# Fitting a helical minibinder to a phage tail assembly chaperone

The site on this phage tail assembly chaperone protein (TAC) poses a mixed chemical problem. Leucines and prolines on its helices offer a greasy surface, while amide side chains, backbone groups and acidic residues lie close by. A binder has to cover the hydrocarbon without burying polar groups that have no partner.

The target sequence is MSKTNHGTTYVVVGDDKHELRLTLKAVKGIEARFGGLAPALHEVQKLSLGATAAVIAIGSGMSTKPKDIEALEEQIFDAGLGNVAPEVLPYLLSALNPAGKSDEEVEKEAAAGNE

The starting design, a 64-residue minibinder, is SRRLRQARFMVRFFPETVREKLEEAGDDPERLREVITIARGFRRVILRLLEEALEELEEEEEEA

Computed backbone of the complex, before any changes:
Amino acid sequence: MSKTNHGTTYVVVGDDKHELRLTLKAVKGIEARFGGLAPALHEVQKLSLGATAAVIAIGSGMSTKPKDIEALEEQIFDAGLGNVAPEVLPYLLSALNPAGKSDEEVEKEAAAGNE
Amino acid sequence: SRRLRQARFMVRFFPETVREKLEEAGDDPERLREVITIARGFRRVILRLLEEALEELEEEEEEA
């Protein structure tokens, strides 16, 4: 039985299972779109449909063209944003702590972004 | 464990998210159903993270 890959998160939207990989390309893409990983985490935590779709698209290596993001937004809306967005949060938390920093350091960084 | 840390983060910030959505919902039944869906989503992820963390800890004990 294969073990869970570090930083990889699976997010189900309807009938589709998206594999969000913790890669440099994905991290840089999220940073460019949101102005940082903490801002991205904050928007998904607040249940932003657009942020949730963008993170899934970037993390899975999908097209991020506006029409493709809009199509994913419709799928997430139909699946229920409350069902999907919480599944994305662990991926962003892993991206913020790829080196395995202490719980206090990660929590301070996340809390600072929220306040 | 990494999963345990993630669960702690979600437990710390989940109530604020629910509170905000509950305030937005007011007395609207359809919006309250959305809040219930949100709460269920966070609960599901938190429980899965805790279960995975427990499995990892039990496997480490067996291998030690």

All structures and binding effects here come from computation, and none is an experimental measurement.

At the start, F9, M10 and F13 on the binder's first helix lie across a patch formed by target L41, Q45, P86, L89, P90 and L93, and binder T17 reaches target Q45 and L47. The second helix places I38, F42 and V45 against the target and pairs R44 and R48 with target E87. Every substitution is in the binder, and each variant is compared with the baseline, the best design up to that point.

## R2E, F13K, T37I and R44F

Together, R2E, F13K, T37I and R44F are predicted to weaken binding sharply. The variant has no reliable docked structure, so only the old contacts can guide us. F13K puts a charge where a ring lay against target Q45 and A111, and R44F removes the group that bonded to target E87 and the N83 backbone. Either could be costly, but neither is isolated. The starting design remains the baseline.

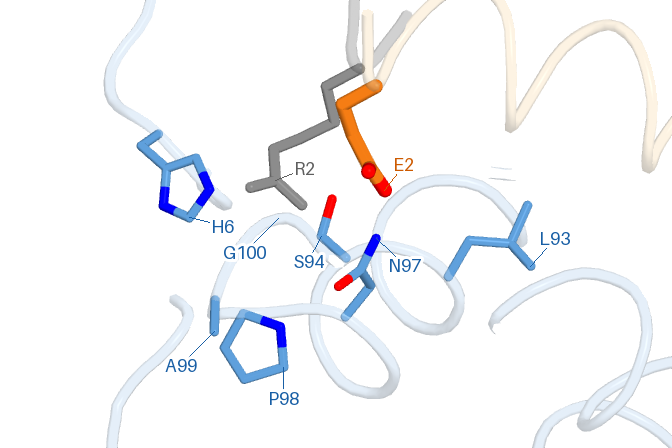
R2E, overlaid on the earlier design's pose near target H6, S94 and G100, with the old side chain gray, the new one orange and target residues blue. Dashes in these pictures mark polar contacts in a single prediction; the description keeps to bonds found in a majority of the models.

## R3Y and R5N

The pair R3Y and R5N is predicted to strengthen binding. Y3 gives up the arginine's hydrogen bond to target T4, and N5 still touches target D103 but cannot form the salt bridge. Farther along, binder F13 gains target L41 and L89, and binder T17 adds a hydrogen bond to target Q45, while binder Q6 and F9 each lose a contact. The helix may seat better once the arginines stop tethering its end. This variant becomes the baseline.

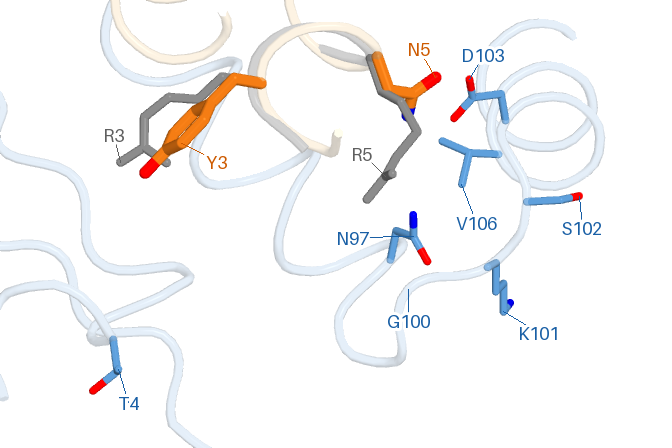
R5N and R3Y, with target T4, S102 and D103.

## E59D

With E59D, predicted affinity is essentially unchanged. Neither acid holds a lasting contact with the target, so shortening this second-helix side chain has little to disturb. A few contacts shift around target Q45 and L93 without net benefit, and the baseline stays.

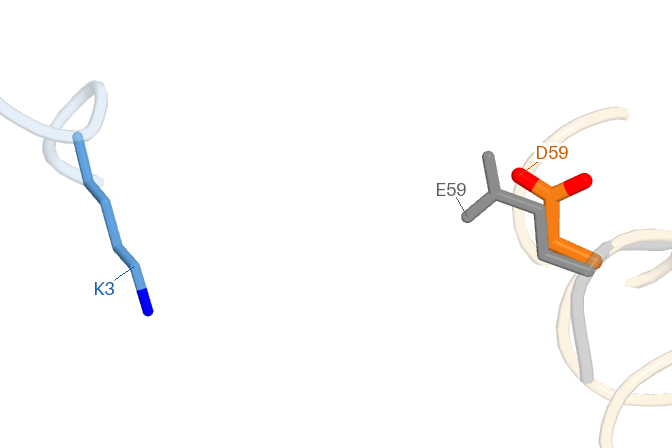
E59D, with target K3.

## M10Q

Predicted affinity falls steeply with M10Q. Methionine rests against target P86 and L89. Glutamine keeps L89 and hydrogen bonds to the P86 backbone, but binder T17 loses its hydrogen bonds to target Q45, and binder F13 leaves target L41. The likely lesson is that a new hydrogen bond does not repay the cost of stripping water from an amide in a greasy spot. M10 is kept.

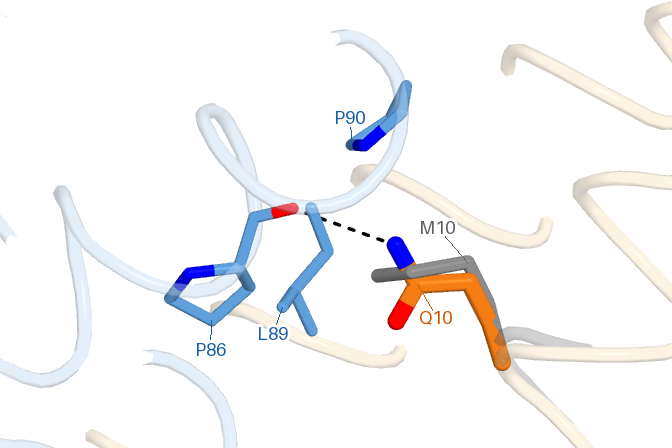
M10Q, with target P86, L89 and P90.

## E16K, T17S, K21L and R48K

Combining E16K, T17S, K21L and R48K causes a large drop in predicted affinity, and the model cannot place the binder with any certainty. In the baseline, positions 16, 17 and 21 sit beside target Q45 and L47, and R48 pairs with target E87. The set thus alters both flanks of the interface, and the blame cannot be divided. It is discarded.

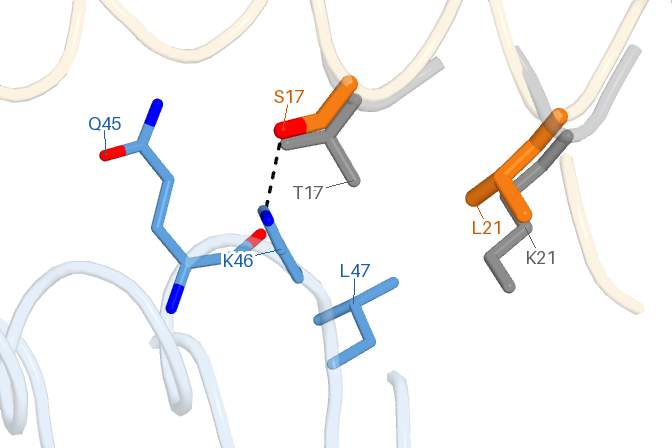
T17S and K21L, with target Q45, K46 and L47.

## R12M and G41S

R12M with G41S is predicted to weaken binding. M12 loses the salt bridge to target E107. Glycine 41 only grazed the target, whereas serine hydrogen bonds to target N83 and the G82 backbone and touches P86. Meanwhile binder V45 loses target P86, so the added side chain may prop the second helix away, although the lost charge could also matter. The baseline holds.

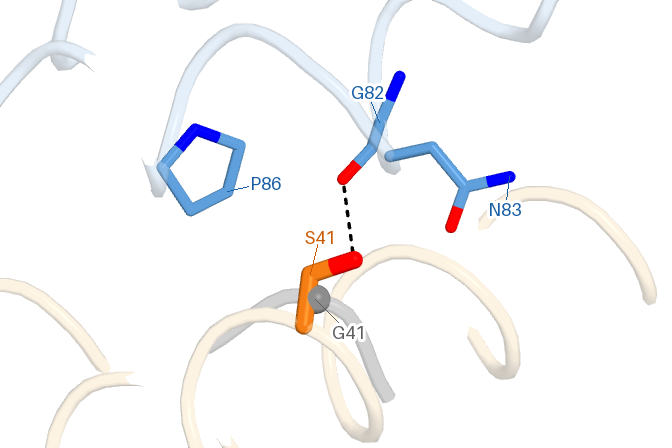
G41S, with target G82, N83 and P86.

## N5T, F9I, T37K and L49M

Predicted binding is much weaker with N5T, F9I, T37K and L49M. I9 keeps the ring's contacts with target L93, V106 and E107, T5 gains a hydrogen bond to target D103, and M49 reaches target P90. On the other side, K37 largely loses threonine's fit against target G82 and N83, and binder R2 loses its hydrogen bond to target H6. A long, charged residue at 37 is a plausible culprit, but it is not tested alone. None of these substitutions is retained here.

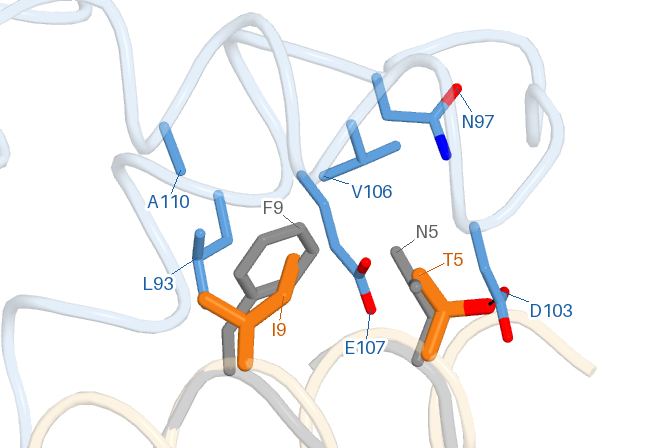
F9I and N5T, with target L93, D103, V106 and E107.

## R8Q, F9Y, M10L and R12K

The set R8Q, F9Y, M10L and R12K leaves predicted affinity about level. Salt bridges from positions 8 and 12 to target D103 and E107 disappear. Y9 keeps target L93, turns toward L41 and hydrogen bonds to Q45, while L10 keeps target L89 but loses P86. Gains may offset losses, or those salt bridges may be worth little. Leucine at 10 appears tolerable in this company, which fits a preference for nonpolar residues there. The baseline is unchanged.

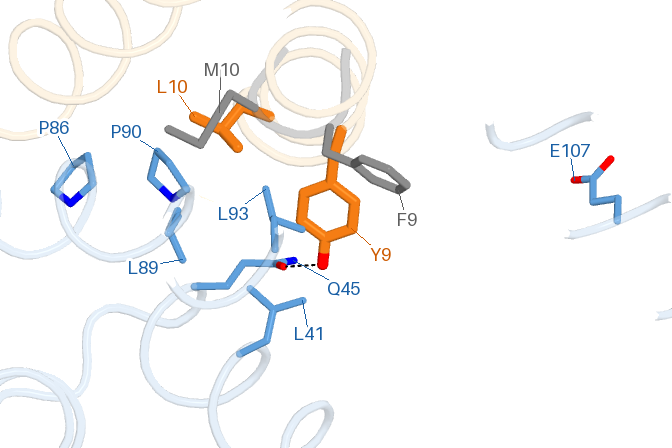
F9Y and M10L, with target L41, Q45, L89 and L93.

## R19G

Predicted affinity rises with R19G. Neither residue at this first-helix position contacts the target, so the effect is presumably indirect. Binder F13 gains target L93, and binder E16 gains a hydrogen bond to target Q45. Glycine may let the helix adjust, but the same gains accompanied E59D without benefit, so they do not fully explain the result. R19G joins the baseline.

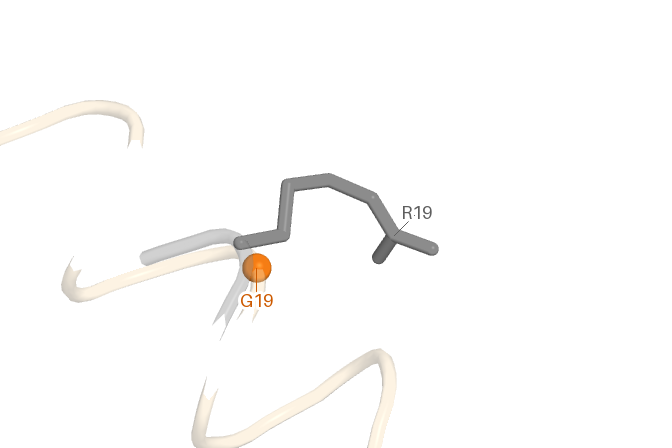
R19G, with no target residue near enough to be drawn.

## Q6N and F13W

Making Q6N and F13W together lowers predicted affinity. The shorter N6 still touches target L93 but loses P90 and the hydrogen bond to S94. W13 meets the same target residues as phenylalanine (L41, Q45, L89 and L93), so its bulk buys no new partner, and binder E16 loses its bond to target Q45. Lost reach or crowding could be responsible. The pair is dropped.

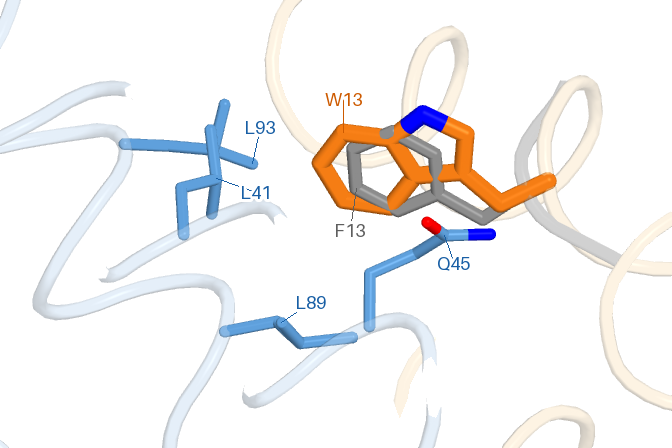
F13W, with target L41, Q45, L89 and L93.

## T17Q

T17Q is predicted to weaken binding greatly. Threonine hydrogen bonds to the backbone of target Q45 while nestling against L47. Glutamine does neither and lies along target Q45 and K46 instead. Binder K21 also loses target L47, and binder F13 loses L93. The longer side chain probably cannot place its polar group where the short hydroxyl sat. T17 stays.

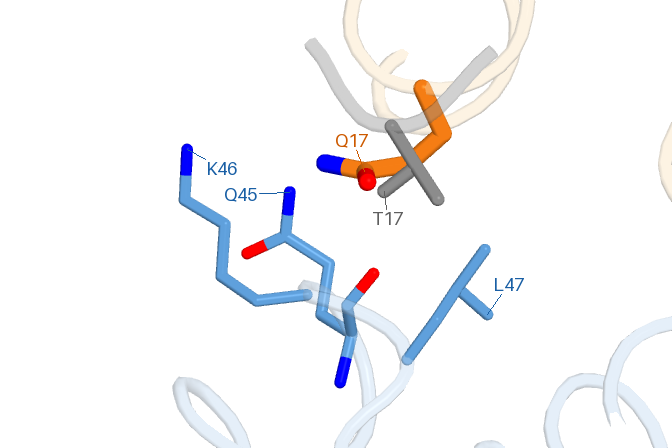
T17Q, with target Q45, K46 and L47.

## R43A

Predicted affinity falls with R43A. Position 43 has no persistent target contact before or after, but its binder neighbor R44 loses both the salt bridge to target E87 and the hydrogen bond to the N83 backbone. A new salt bridge between binder E59 and target K3 does not compensate. R43 may help position its neighbor or its helix, and it is kept.

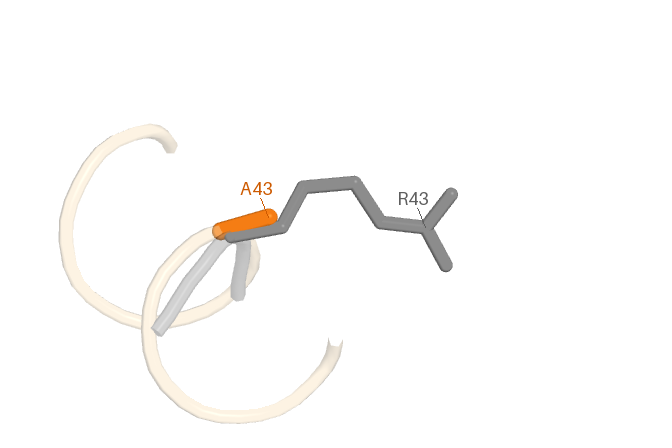
R43A, with no target residue within drawing range.

## R2L, F9N, F13L and R44K

A large loss of predicted affinity follows R2L, F9N, F13L and R44K. L13 touches only target Q45, giving up L41, L89 and L93, and N9 sets a polar amide against target L93. L2 loses the hydrogen bond to target H6. K44 still pairs with target E87 but misses the N83 backbone, and binder T17 loses target Q45 and L47. Poorer coverage of the leucines is a reasonable explanation, though no single cause is established. The baseline stands.

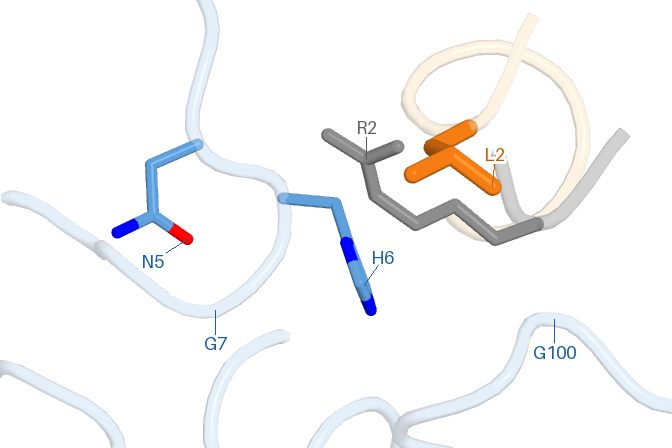
R2L, with target N5, H6 and G100.

## R2N and Q6S

R2N plus Q6S makes no appreciable difference to predicted affinity. N2 leaves target H6, and S6 loses target P90 and S94 and only brushes L93, which binder M10 now picks up. The hydrogen bonds near the start of this helix therefore look dispensable. That casts suspicion on tryptophan in the earlier Q6N and F13W pair, without proving the case. The baseline keeps R2 and Q6.

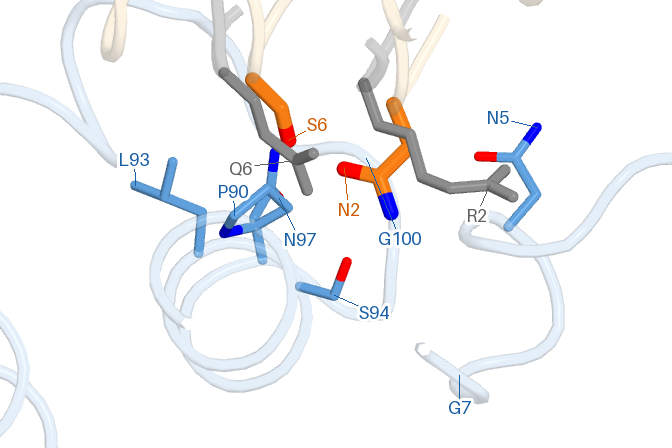
R2N and Q6S, with target P90, L93, S94 and N97.

## T17S

On its own, T17S is predicted to weaken binding. Serine preserves the hydrogen bond to the backbone of target Q45 and even adds one to its side chain, but the contact with target L47 vanishes along with the methyl group. Taken with T17Q, this suggests that the position needs both a short-reach hydroxyl and a little hydrocarbon. Threonine supplies both and is retained.

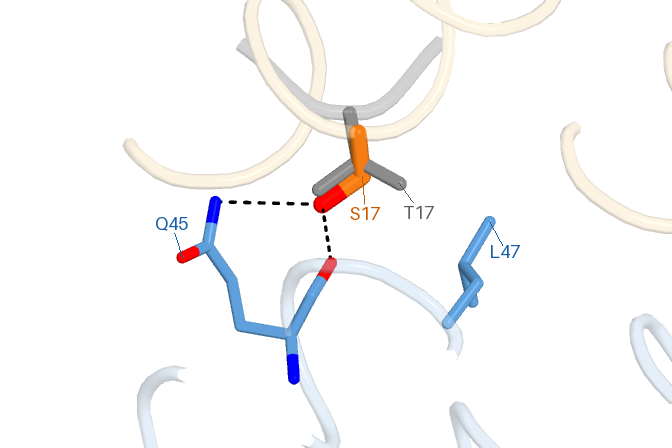
T17S, with target Q45 and L47.

## R8S, M10F, E16D and I38L

With R8S, M10F, E16D and I38L, predicted affinity falls a long way. F10 trades target P86 for P90 and L93 while keeping L89. Binder F13 loses target L41 and L93, and binder T17 loses its bond to the target Q45 backbone, as though the new ring displaces the helix. The shorter D16 also loses target Q45. L38 preserves isoleucine's contacts, and position 8 had little to lose. Crowding is only one possible reading, and the set is not adopted.

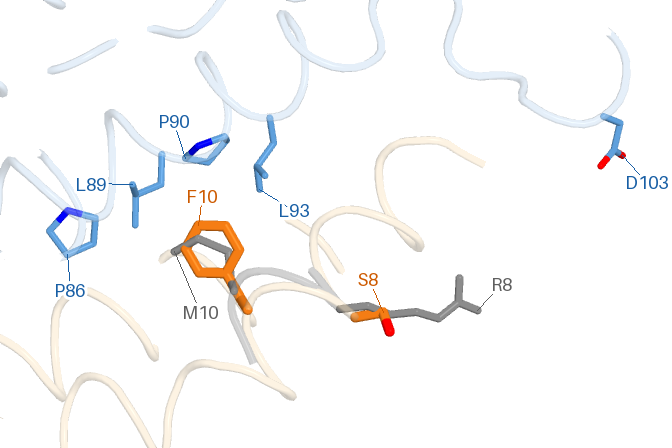
M10F and R8S, with target L89, P90, L93 and D103.

## F9I, F13M, P15R and E58K

F9I, F13M, P15R and E58K are jointly predicted to strengthen binding. I9 keeps target L93, and M13 keeps Q45, L89 and L93 while giving up L41. Binder M10 now extends to target P90 and L93, so replacing the rings may let these side chains share the patch more closely. Positions 15 and 58 stay clear of the target, although removing a proline could steady the first helix. F9I also appeared in a much poorer variant, and no substitution can take sole credit. All four enter the baseline.

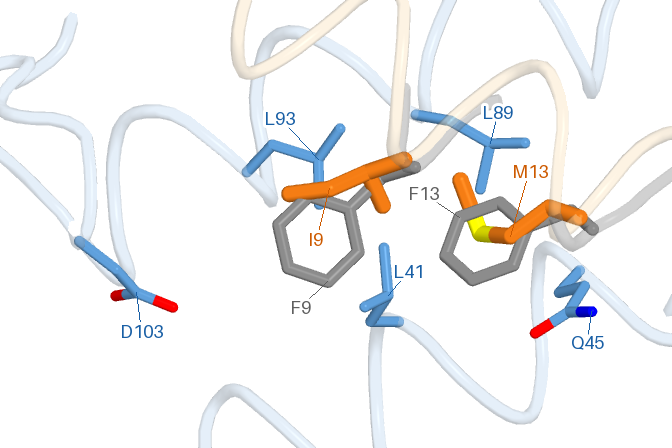
F13M and F9I, with target L41, Q45, L89 and L93.

## Y3K

Predicted affinity holds steady with Y3K. Neither tyrosine nor lysine engages the target consistently, which suggests that the ring supplies no important contact. Binder M13 picks up target L41 without a clear gain, and Y3 remains.

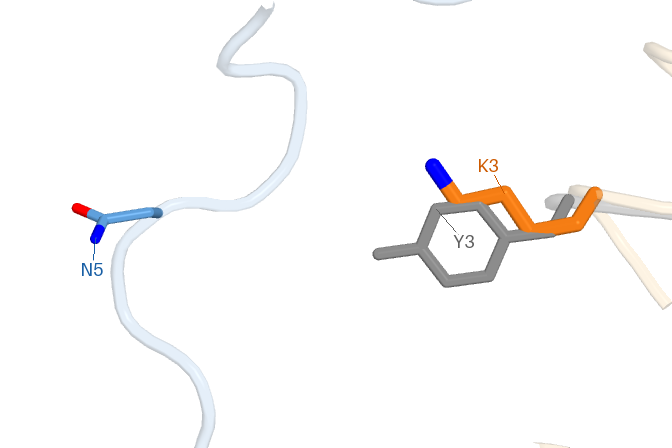
Y3K, with target N5.

## E30R

E30R has no evident effect on predicted binding. This second-helix position is away from the interface with either residue, which probably explains why a charge reversal passes unnoticed. The baseline is left as it is.

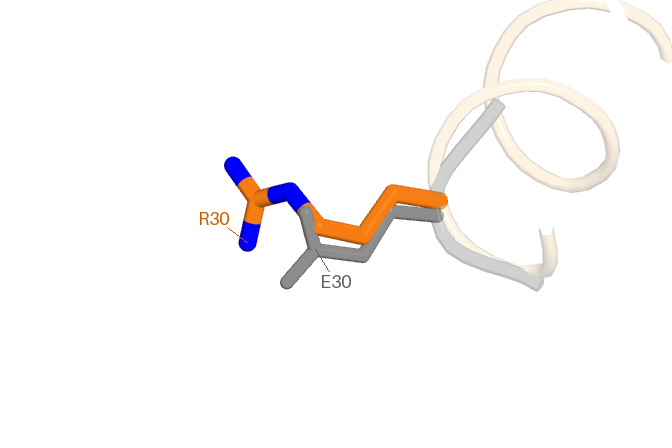
E30R, with no target residue close enough to show.

## The final design and what the target wants

The best design carries R3Y, R5N, F9I, F13M, P15R, R19G and E58K. Its predicted binding is far stronger than that of the start, and its interface is modelled with confidence.

Its sequence is SRYLNQARIMVRMFRETVGEKLEEAGDDPERLREVITIARGFRRVILRLLEEALEELKEEEEEA

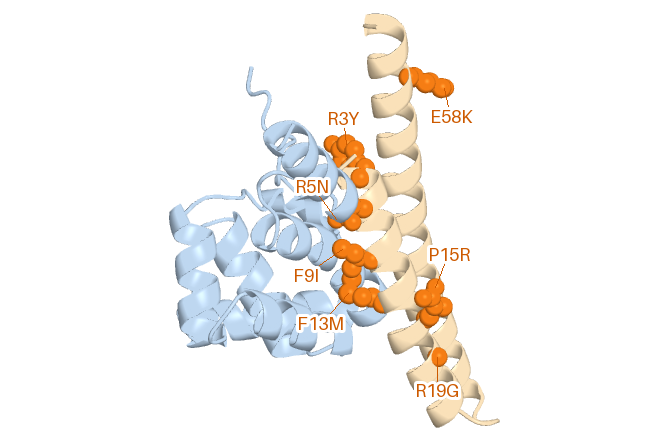
The final complex, with the target pale blue, the binder pale orange and side chains that differ from the start shown as orange spheres.

The predictions favor nonpolar side chains of moderate size over target L89, P90 and L93, supplied here by binder I9, M10 and M13. Avoid glutamine at 10. Larger rings at 10 or 13, and polar residues at 9 or 13, are also suspect, though they appear only in combinations. At binder position 17 the preference is specifically for threonine, which serves both the backbone of target Q45 and the side chain of L47, with binder E16 bonding to Q45 alongside.

On the second helix, binder T37 fits against target G82, and I38, F42 and V45 cover target L47, P86, L89 and P90. Binder R44 and R48 provide positive charge for target E87. These roles rest mostly on modelled contacts, since none of these positions is changed alone. The predictions also favor keeping binder R43 and, less certainly, leaving G41 small.

Polar contacts near the binder's N-terminus look more negotiable. Avoid trading the fit over the target's leucines for an extra hydrogen bond, because several variants gain such a bond while predicted affinity falls.